Scientist: This site on the ribonuclease P protein component mixes long, positively charged side chains with hydrophobic patches and exposed backbone. How does a nanobody satisfy all of these at once?

The target sequence is: MIRETRLRRREDFQRVLSAGRSKSDSLLILKTAPGSTESSRIGIVTSKKLGCAVVRNRVRRRLREILRKAEIKNSIDAVFIARSSAASVPFAELEASACNLMKRVGLVSS

The starting nanobody is: QVQLQESGGGLVQAGGSLRLSCAVSGSLSSNTTMDWYRQAPGKQRELVASLFSNGDTDYADSVKGRFTITRDNAKNTVYLQMNSLKPEDTAVYYCHAEDLDISNGGTIYTYWGQGTQVTVSS

Backbone model:
Amino acid sequence: MIRETRLRRREDFQRVLSAGRSKSDSLLILKTAPGSTESSRIGIVTSKKLGCAVVRNRVRRRLREILRKAEIKNSIDAVFIARSSAASVPFAELEASACNLMKRVGLVSS
Amino acid sequence: QVQLQESGGGLVQAGGSLRLSCAVSGSLSSNTTMDWYRQAPGKQRELVASLFSNGDTDYADSVKGRFTITRDNAKNTVYLQMNSLKPEDTAVYYCHAEDLDISNGGTIYTYWGQGTQVTVSS
Repeated sequence: MIRETRLRRREDFQRVLSAGRSKSDSLLILKTAPGSTESSRIGIVTSKKLGCAVVRNRVRRRLREILRKAEIKNSIDAVFIARSSAASVPFAELEASACNLMKRVGLVSS
Repeated sequence: QVQLQESGGGLVQAGGSLRLSCAVSGSLSSNTTMDWYRQAPGKQRELVASLFSNGDTDYADSVKGRFTITRDNAKNTVYLQMNSLKPEDTAVYYCHAEDLDISNGGTIYTYWGQGTQVTVSS
């Protein structure tokens, strides 16, 4: 099983943000672009309006947990952008949002 | 400093059309997502439409096919064309921006307009 890795470089973030497919709801924005590696690479961006570093890190951890359980397609670069409301919802609601967006943007099989 | 100002709301009969405008003052990065939200009385604010930095759009199911979000970069203005309006579309409509500044360590700046009332009579 190929495990996704993290998108880390600024230029890779910029490319994904300016290209590909985008979907959103009230909790998250998800953007994708074709990847350059066999493993998919996933970046997570959080707003400072989510709260302090502890709150932002919790949102990242929750999204990483959701991604770990998902069957992510190969060779896609993606960026999740957590809206400020993402910090105040139950895990199940964040999971439903993320899973729905991943399906709609084509990051996972429907 | 970025400010968003909505206009174009009003009273319209069911089946009619309105075009909302959101004038942007100040500078937003090339990685900005522009959104329209709405809030009906007694309900939570809901996302209606998004216009992404690459030109892609996305819509709530309740408005898909009837509403169109566009941008005029020369006028620094975002529009929401609302056709085939229904009484259920009655709400305060808010312009919203999420500006991702990659050069500033990936910081997201969030901006809200003050809202414009749309009332659809039956």

Colleague: Any replacement has to balance charge, shape and hydrogen bonding. The structures and binding effects here may be plausible, but they are computed rather than measured. Numbering runs sequentially along each chain, without an antibody scheme, and replacements are always in the binder.

Scientist: The first trial is S50Q, in CDR2, where the serine hydrogen-bonds to the target's S24. What happens?

Colleague: It is predicted to impair binding. No reliable bound arrangement emerges, so there are no new contacts to describe. Glutamine can also form hydrogen bonds, but may be too long for this space.

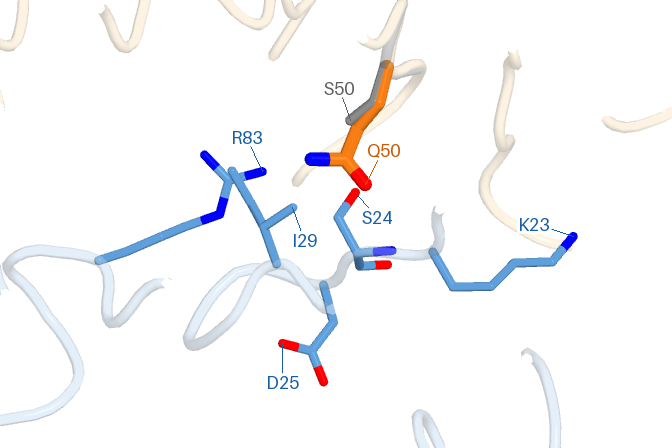
S50Q is overlaid on the earlier pose near target S24, I29 and R83, with the old side chain gray, the new one orange and target residues blue. Dashes in these pictures mark polar contacts in a single prediction; the text goes by what most predictions agree on, which may be fewer bonds.

Scientist: In CDR1, T33 rests against the target's I29. What about T33E?

Colleague: Predicted binding is reduced, and the binder's placement becomes uncertain. Threonine's methyl group probably suits that hydrophobic neighbor better than a charged carboxylate does.

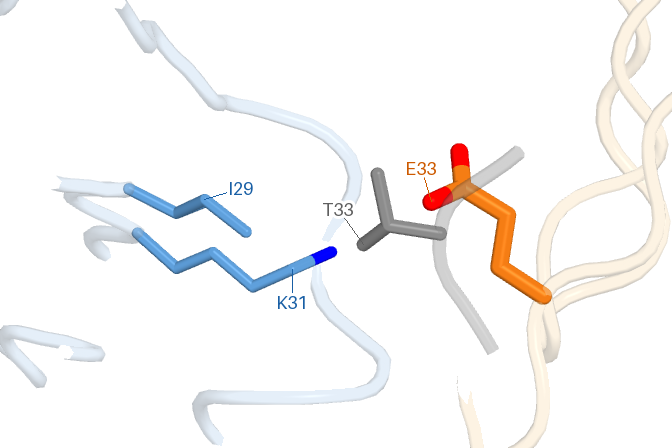
T33E is shown with target I29 and K31.

Scientist: Take N31R/D56S. N31, in CDR1, hydrogen-bonds to target Q14 and lies against target L17. D56, in CDR2, only grazes target G20, R21 and S22.

Colleague: The predicted effect is negative, with no trustworthy model of the complex. Adding a positive charge and removing a negative one could both be unwelcome on a basic surface, but their effects can't be separated.

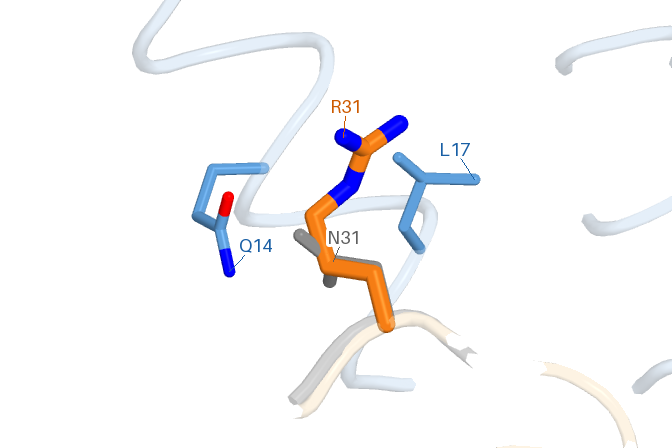
N31R is overlaid on the earlier pose beside target Q14 and L17.

Scientist: F52, in CDR2, lies across the target's strand residues S22, K23, S24 and I29. How does F52Y fare?

Colleague: It is inferior by the score, and its position on the target is unresolved. Tyrosine adds only a hydroxyl, which suggests that the ring sits snugly, with little room or no polar partner at its tip.

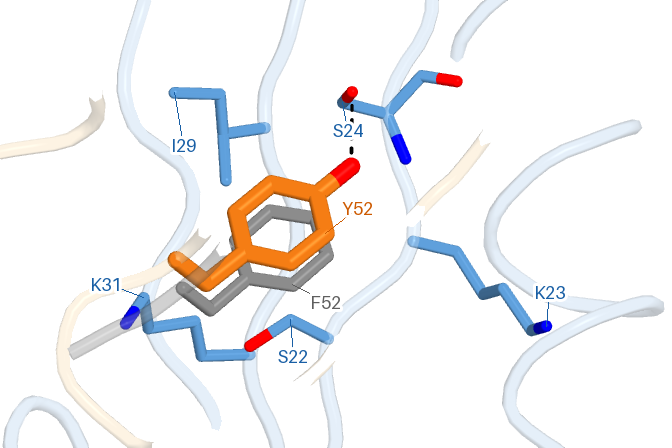
F52Y is shown among target S22, K23, S24, I29 and K31.

Scientist: Next is T33N/D58N. T33 contacts target I29. D58, in CDR2, forms salt bridges with target K23 and R104 and a hydrogen bond to the backbone of target S24.

Colleague: Together they are predicted to impair binding, and no convincing complex forms. Asparagine lacks both threonine's methyl group and aspartate's charge, and either loss could be responsible.

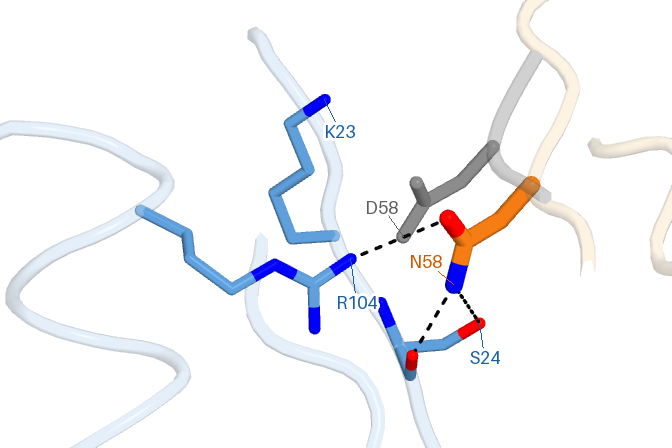
D58N is shown with target K23, S24 and R104.

Scientist: Does S50M differ? It exchanges the serine that bonds to target S24 for a flexible, nonpolar side chain.

Colleague: Predicted binding is reduced here too, without a dependable pose. Glutamine and methionine differ in polarity but both outsize serine, so crowding is a reasonable inference.

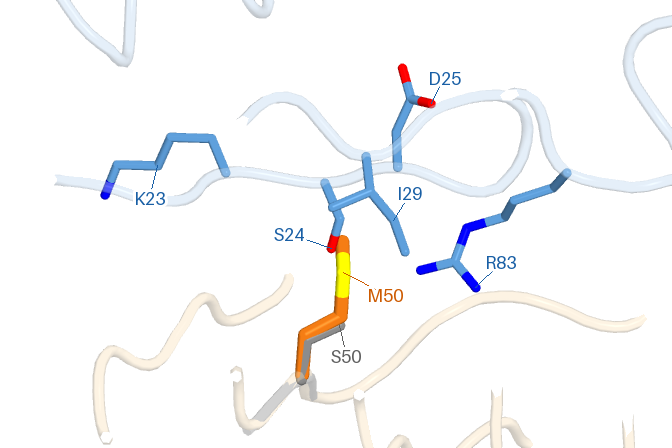
S50M is overlaid on the earlier pose near target S24, I29 and R83.

Scientist: What of F52I/H96Q? F52 covers target S22 to S24 and I29, while H96, in CDR3, just brushes target R83.

Colleague: The pair is inferior by the score and cannot be placed with confidence. Isoleucine may not reproduce the flat face of phenylalanine, though H96Q could contribute as well.

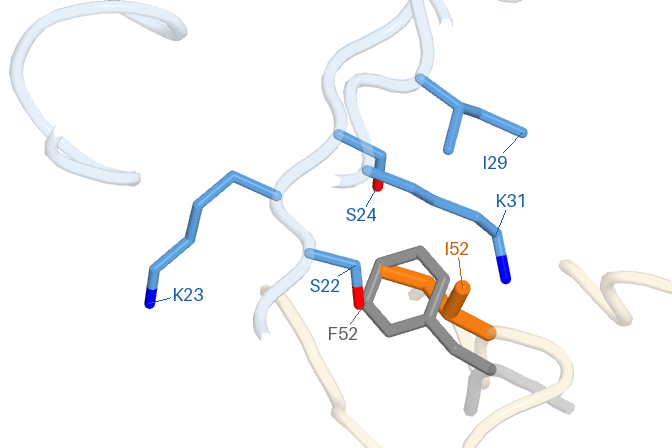
F52I is shown among target S22, K23, S24, I29 and K31.

Scientist: D58E/L100I keeps the chemical class of both residues. D58 engages target K23, R104 and the S24 backbone, and L100, in CDR3, leans on target L17.

Colleague: The predicted effect is negative, and the binding geometry is uncertain. A longer acid or a shifted branch point may spoil a close fit, but this trial can't say which.

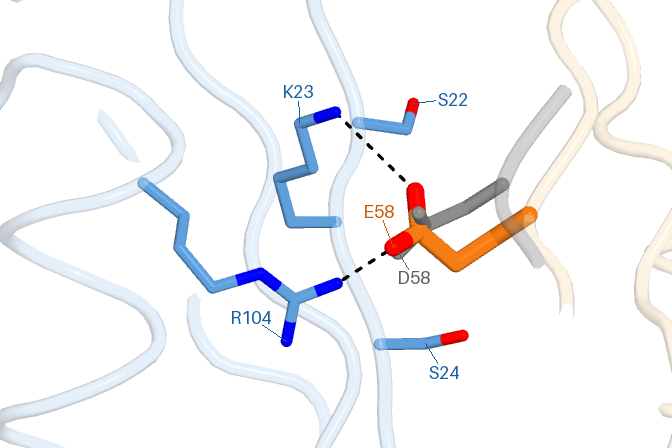
D58E is shown with target S22, K23, S24 and R104.

Scientist: G105, in CDR3, makes no lasting contact with the target. What does G105K do?

Colleague: Predicted binding is essentially unchanged. The lysine finds no steady partner either, so it probably faces solvent. It is not kept, and the starting nanobody remains the best design so far.

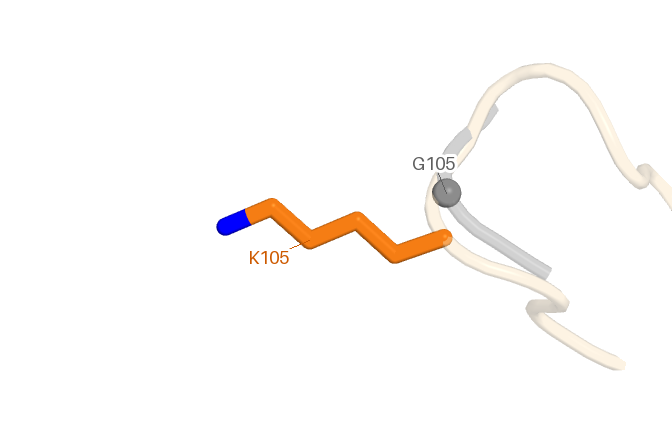
G105K is shown with no target residue near enough to draw.

Scientist: Consider N31F/T107D. N31 meets target Q14 and L17, and T107, in CDR3, sits against target K48.

Colleague: That combination is predicted to impair binding and yields no credible pose. Phenylalanine cannot keep the hydrogen bond to target Q14, and an acid near a lysine does not guarantee a salt bridge. Either replacement might be at fault.

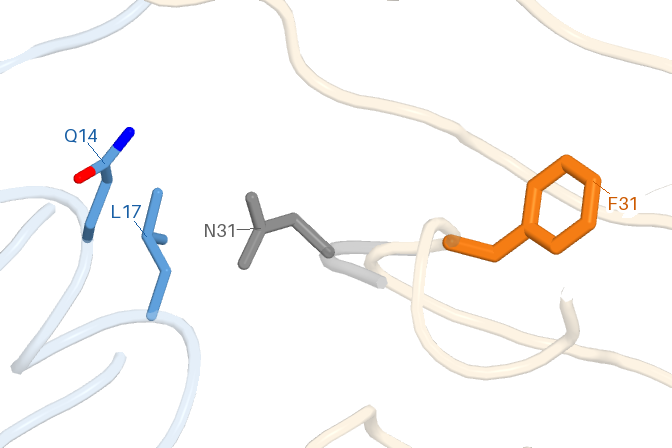
N31F is shown beside target Q14 and L17.

Scientist: Now S53N/D56E, both in CDR2. S53 hydrogen-bonds to the backbone of target L17, and D56 skims target G20 to S22.

Colleague: Predicted binding is improved, making this the best design so far. N53 keeps the bond to the target's L17 backbone and adds one to target K31. E56 lies against target R21 and hydrogen-bonds to the backbone of target S22. Extra reach seems to bring polar partners within range, although neither replacement can take the credit alone.

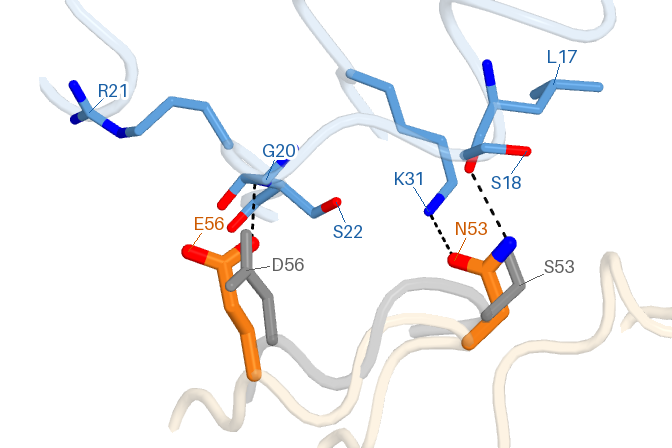
S53N/D56E is shown with target L17, R21, S22 and K31.

Scientist: On that new background comes E98W/L100Y, in CDR3. E98 lies against target R83 and forms a salt bridge with it, and L100 touches target L17.

Colleague: The predicted effect is strongly negative, with no well-defined complex. The pair removes a charge partner and introduces bulky rings, so lost attraction and crowding are both plausible.

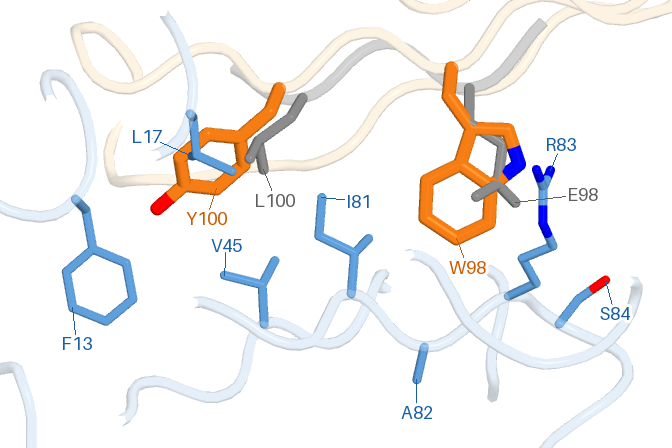
E98W/L100Y is shown near target L17, V45, I81 and R83.

Scientist: And S50K/E56N? S50 bonds to target S24, while E56 contacts target R21 and the S22 backbone.

Colleague: It is far inferior by the score, and the binder has no settled position. Lysine is another long side chain at position 50, consistent with crowding there. But E56N also gives up reach and negative charge, so the cause may be shared.

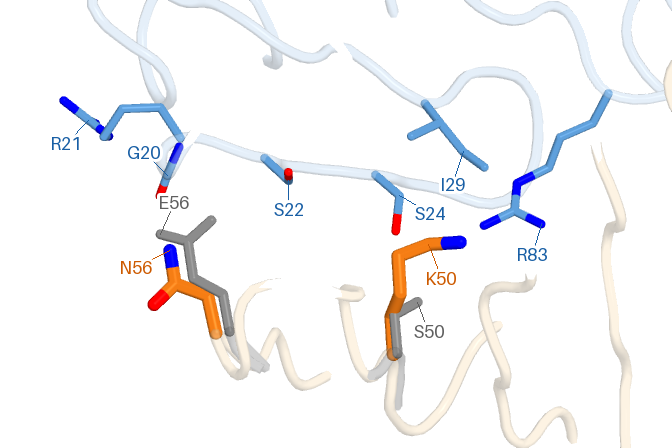
S50K/E56N is overlaid on the earlier pose near target R21, S22, S24 and R83.

Scientist: D58K reverses a charge. In the best design so far, D58 forms a salt bridge with target R104.

Colleague: Predicted binding is sharply reduced, and no reliable pose remains. Lysine would probably repel the arginine that aspartate attracts. The earlier asparagine and glutamate variants also fit a preference for a short acid, though both came with other replacements.

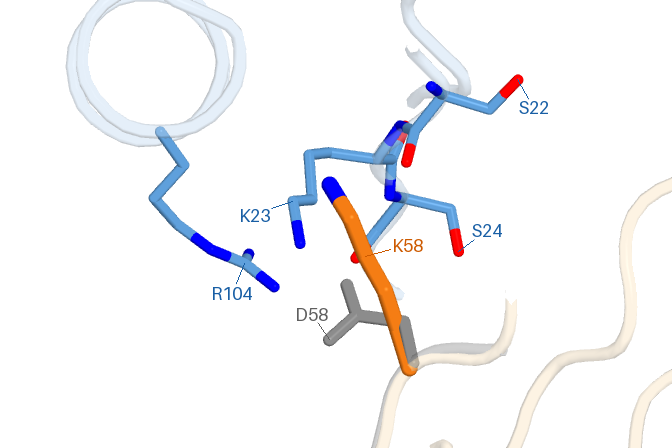
D58K is overlaid on the earlier pose near target K23, S24 and R104.

Scientist: What about N31T/D35S, in CDR1? N31 contacts target Q14 and L17, and D35 forms a salt bridge with target R83.

Colleague: The pair is predicted to impair binding severely, leaving the complex poorly defined. Serine cannot supply that salt bridge, and threonine may not reach target Q14. Every replacement of N31 has had a companion, so its own importance is unsettled.

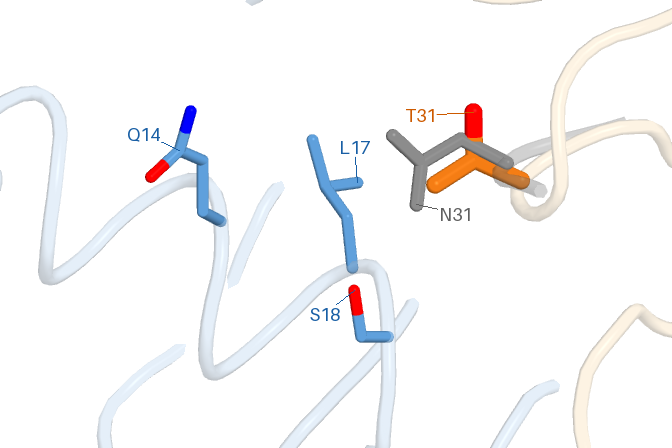
N31T is shown with target Q14, L17 and S18.

Scientist: G106, in CDR3, makes only glancing contact with target V45 and T46. What follows from G106P?

Colleague: The predicted effect is strongly positive, and P106 joins N53 and E56 in the best design so far. Its ring settles against target F13 and V45, and binder L100 now reaches target I81. Some packing is lost: binder E98 against target R83, binder I102 against target L17, and binder T107 against target K48. Proline probably helps by covering a hydrophobic patch while stiffening a flexible loop.

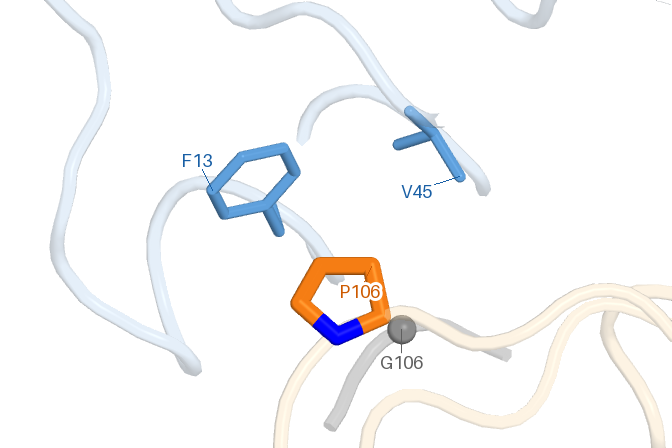
G106P is shown against target F13 and V45.

Scientist: Nearby in CDR3, I108 nestles against target V45, T46, S47 and I81, and its backbone hydrogen-bonds to target S47. How does I108T compare?

Colleague: It is superior by the score and is carried forward. T108 itself only brushes those residues and target K48. However, binder L100 gains contact with target V45 and binder T107 hydrogen-bonds to the backbone of target T46, while binder S50 loses its bond to target S24. The contacts at 108 alone don't explain the gain. A smaller side chain may let the surrounding loop seat better.

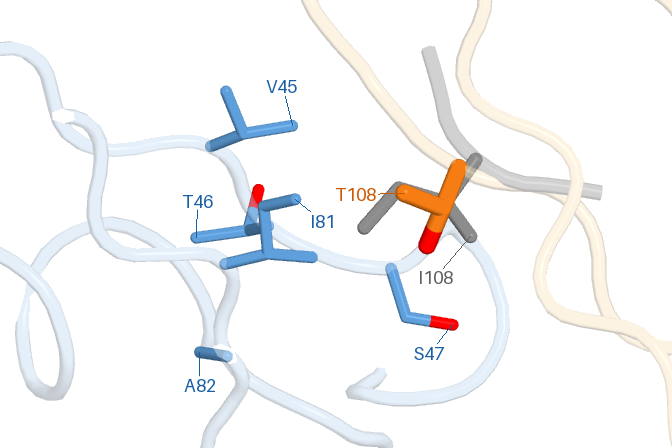
I108T is shown with target V45, T46, S47 and I81.

Scientist: Then take T108L/T110E, also in CDR3. T108 lightly touches target V45 through K48 and I81, and T110 grazes target S47 and K49.

Colleague: Predicted binding is reduced, so neither is kept. Yet L108 rests on target S47 and I81. E110 hydrogen-bonds to target S47, to target S84 and its backbone, and through its own backbone to target K49, which it also lies against. Binder S50 regains its bond to target S24, but binder T107 loses its bond to the target's T46 backbone. The added contacts don't account for the decline. Renewed bulk at 108 may shift the loop, or burying the glutamate may be costly.

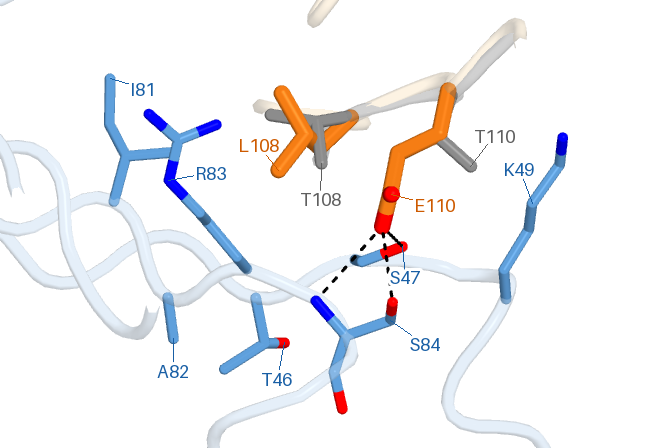
T108L/T110E is shown near target S47, K49, I81 and S84.

Scientist: Which design is best overall?

Colleague: The one carrying S53N/D56E/G106P/I108T. Its predicted binding is far better than that of the starting nanobody, and its interface is modelled with confidence.

Its sequence is: QVQLQESGGGLVQAGGSLRLSCAVSGSLSSNTTMDWYRQAPGKQRELVASLFNNGETDYADSVKGRFTITRDNAKNTVYLQMNSLKPEDTAVYYCHAEDLDISNGPTTYTYWGQGTQVTVSS

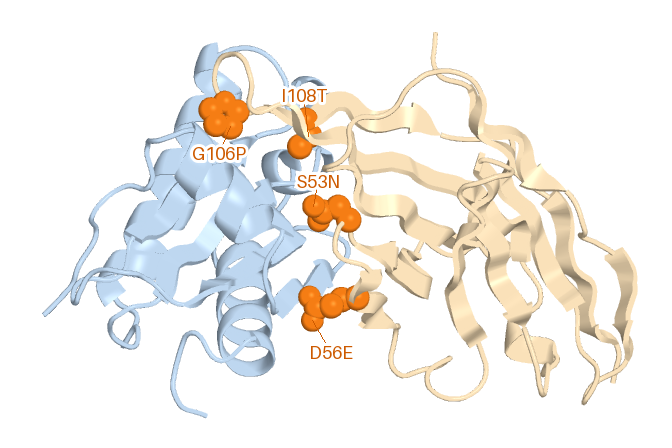
The final complex shows the target in pale blue and the binder in pale orange, with side chains that differ from the start as orange spheres.

Scientist: So what does this target want from a binder?

Colleague: The predictions favor well-placed acids, with binder D35 and E98 facing target R83, and binder D58 facing target R104. Along the target's strands they favor phenylalanine at binder position 52 and threonine at 33, both against target I29, while framework L47 rests on target S24 and D25. Polar side chains of suitable reach complete that side: binder N31 to target Q14, and, supported as a pair, binder N53 to target K31 and the L17 backbone with binder E56 to target R21 and S22.

In CDR3, they favor nonpolar L100, I102 and especially P106 over the patch formed by target F13, L17, V45 and I81. They prefer threonine to isoleucine at binder position 108, with binder T107 bonding to the target's T46 backbone.

They argue against long side chains at binder position 50, glutamate at 33, tyrosine at 52 and positive charge at 58, and, less directly, against removing the acids that meet target R83. Extra contacts are not enough on their own, and the predictions seem to reward side chains that fit without displacing their neighbors.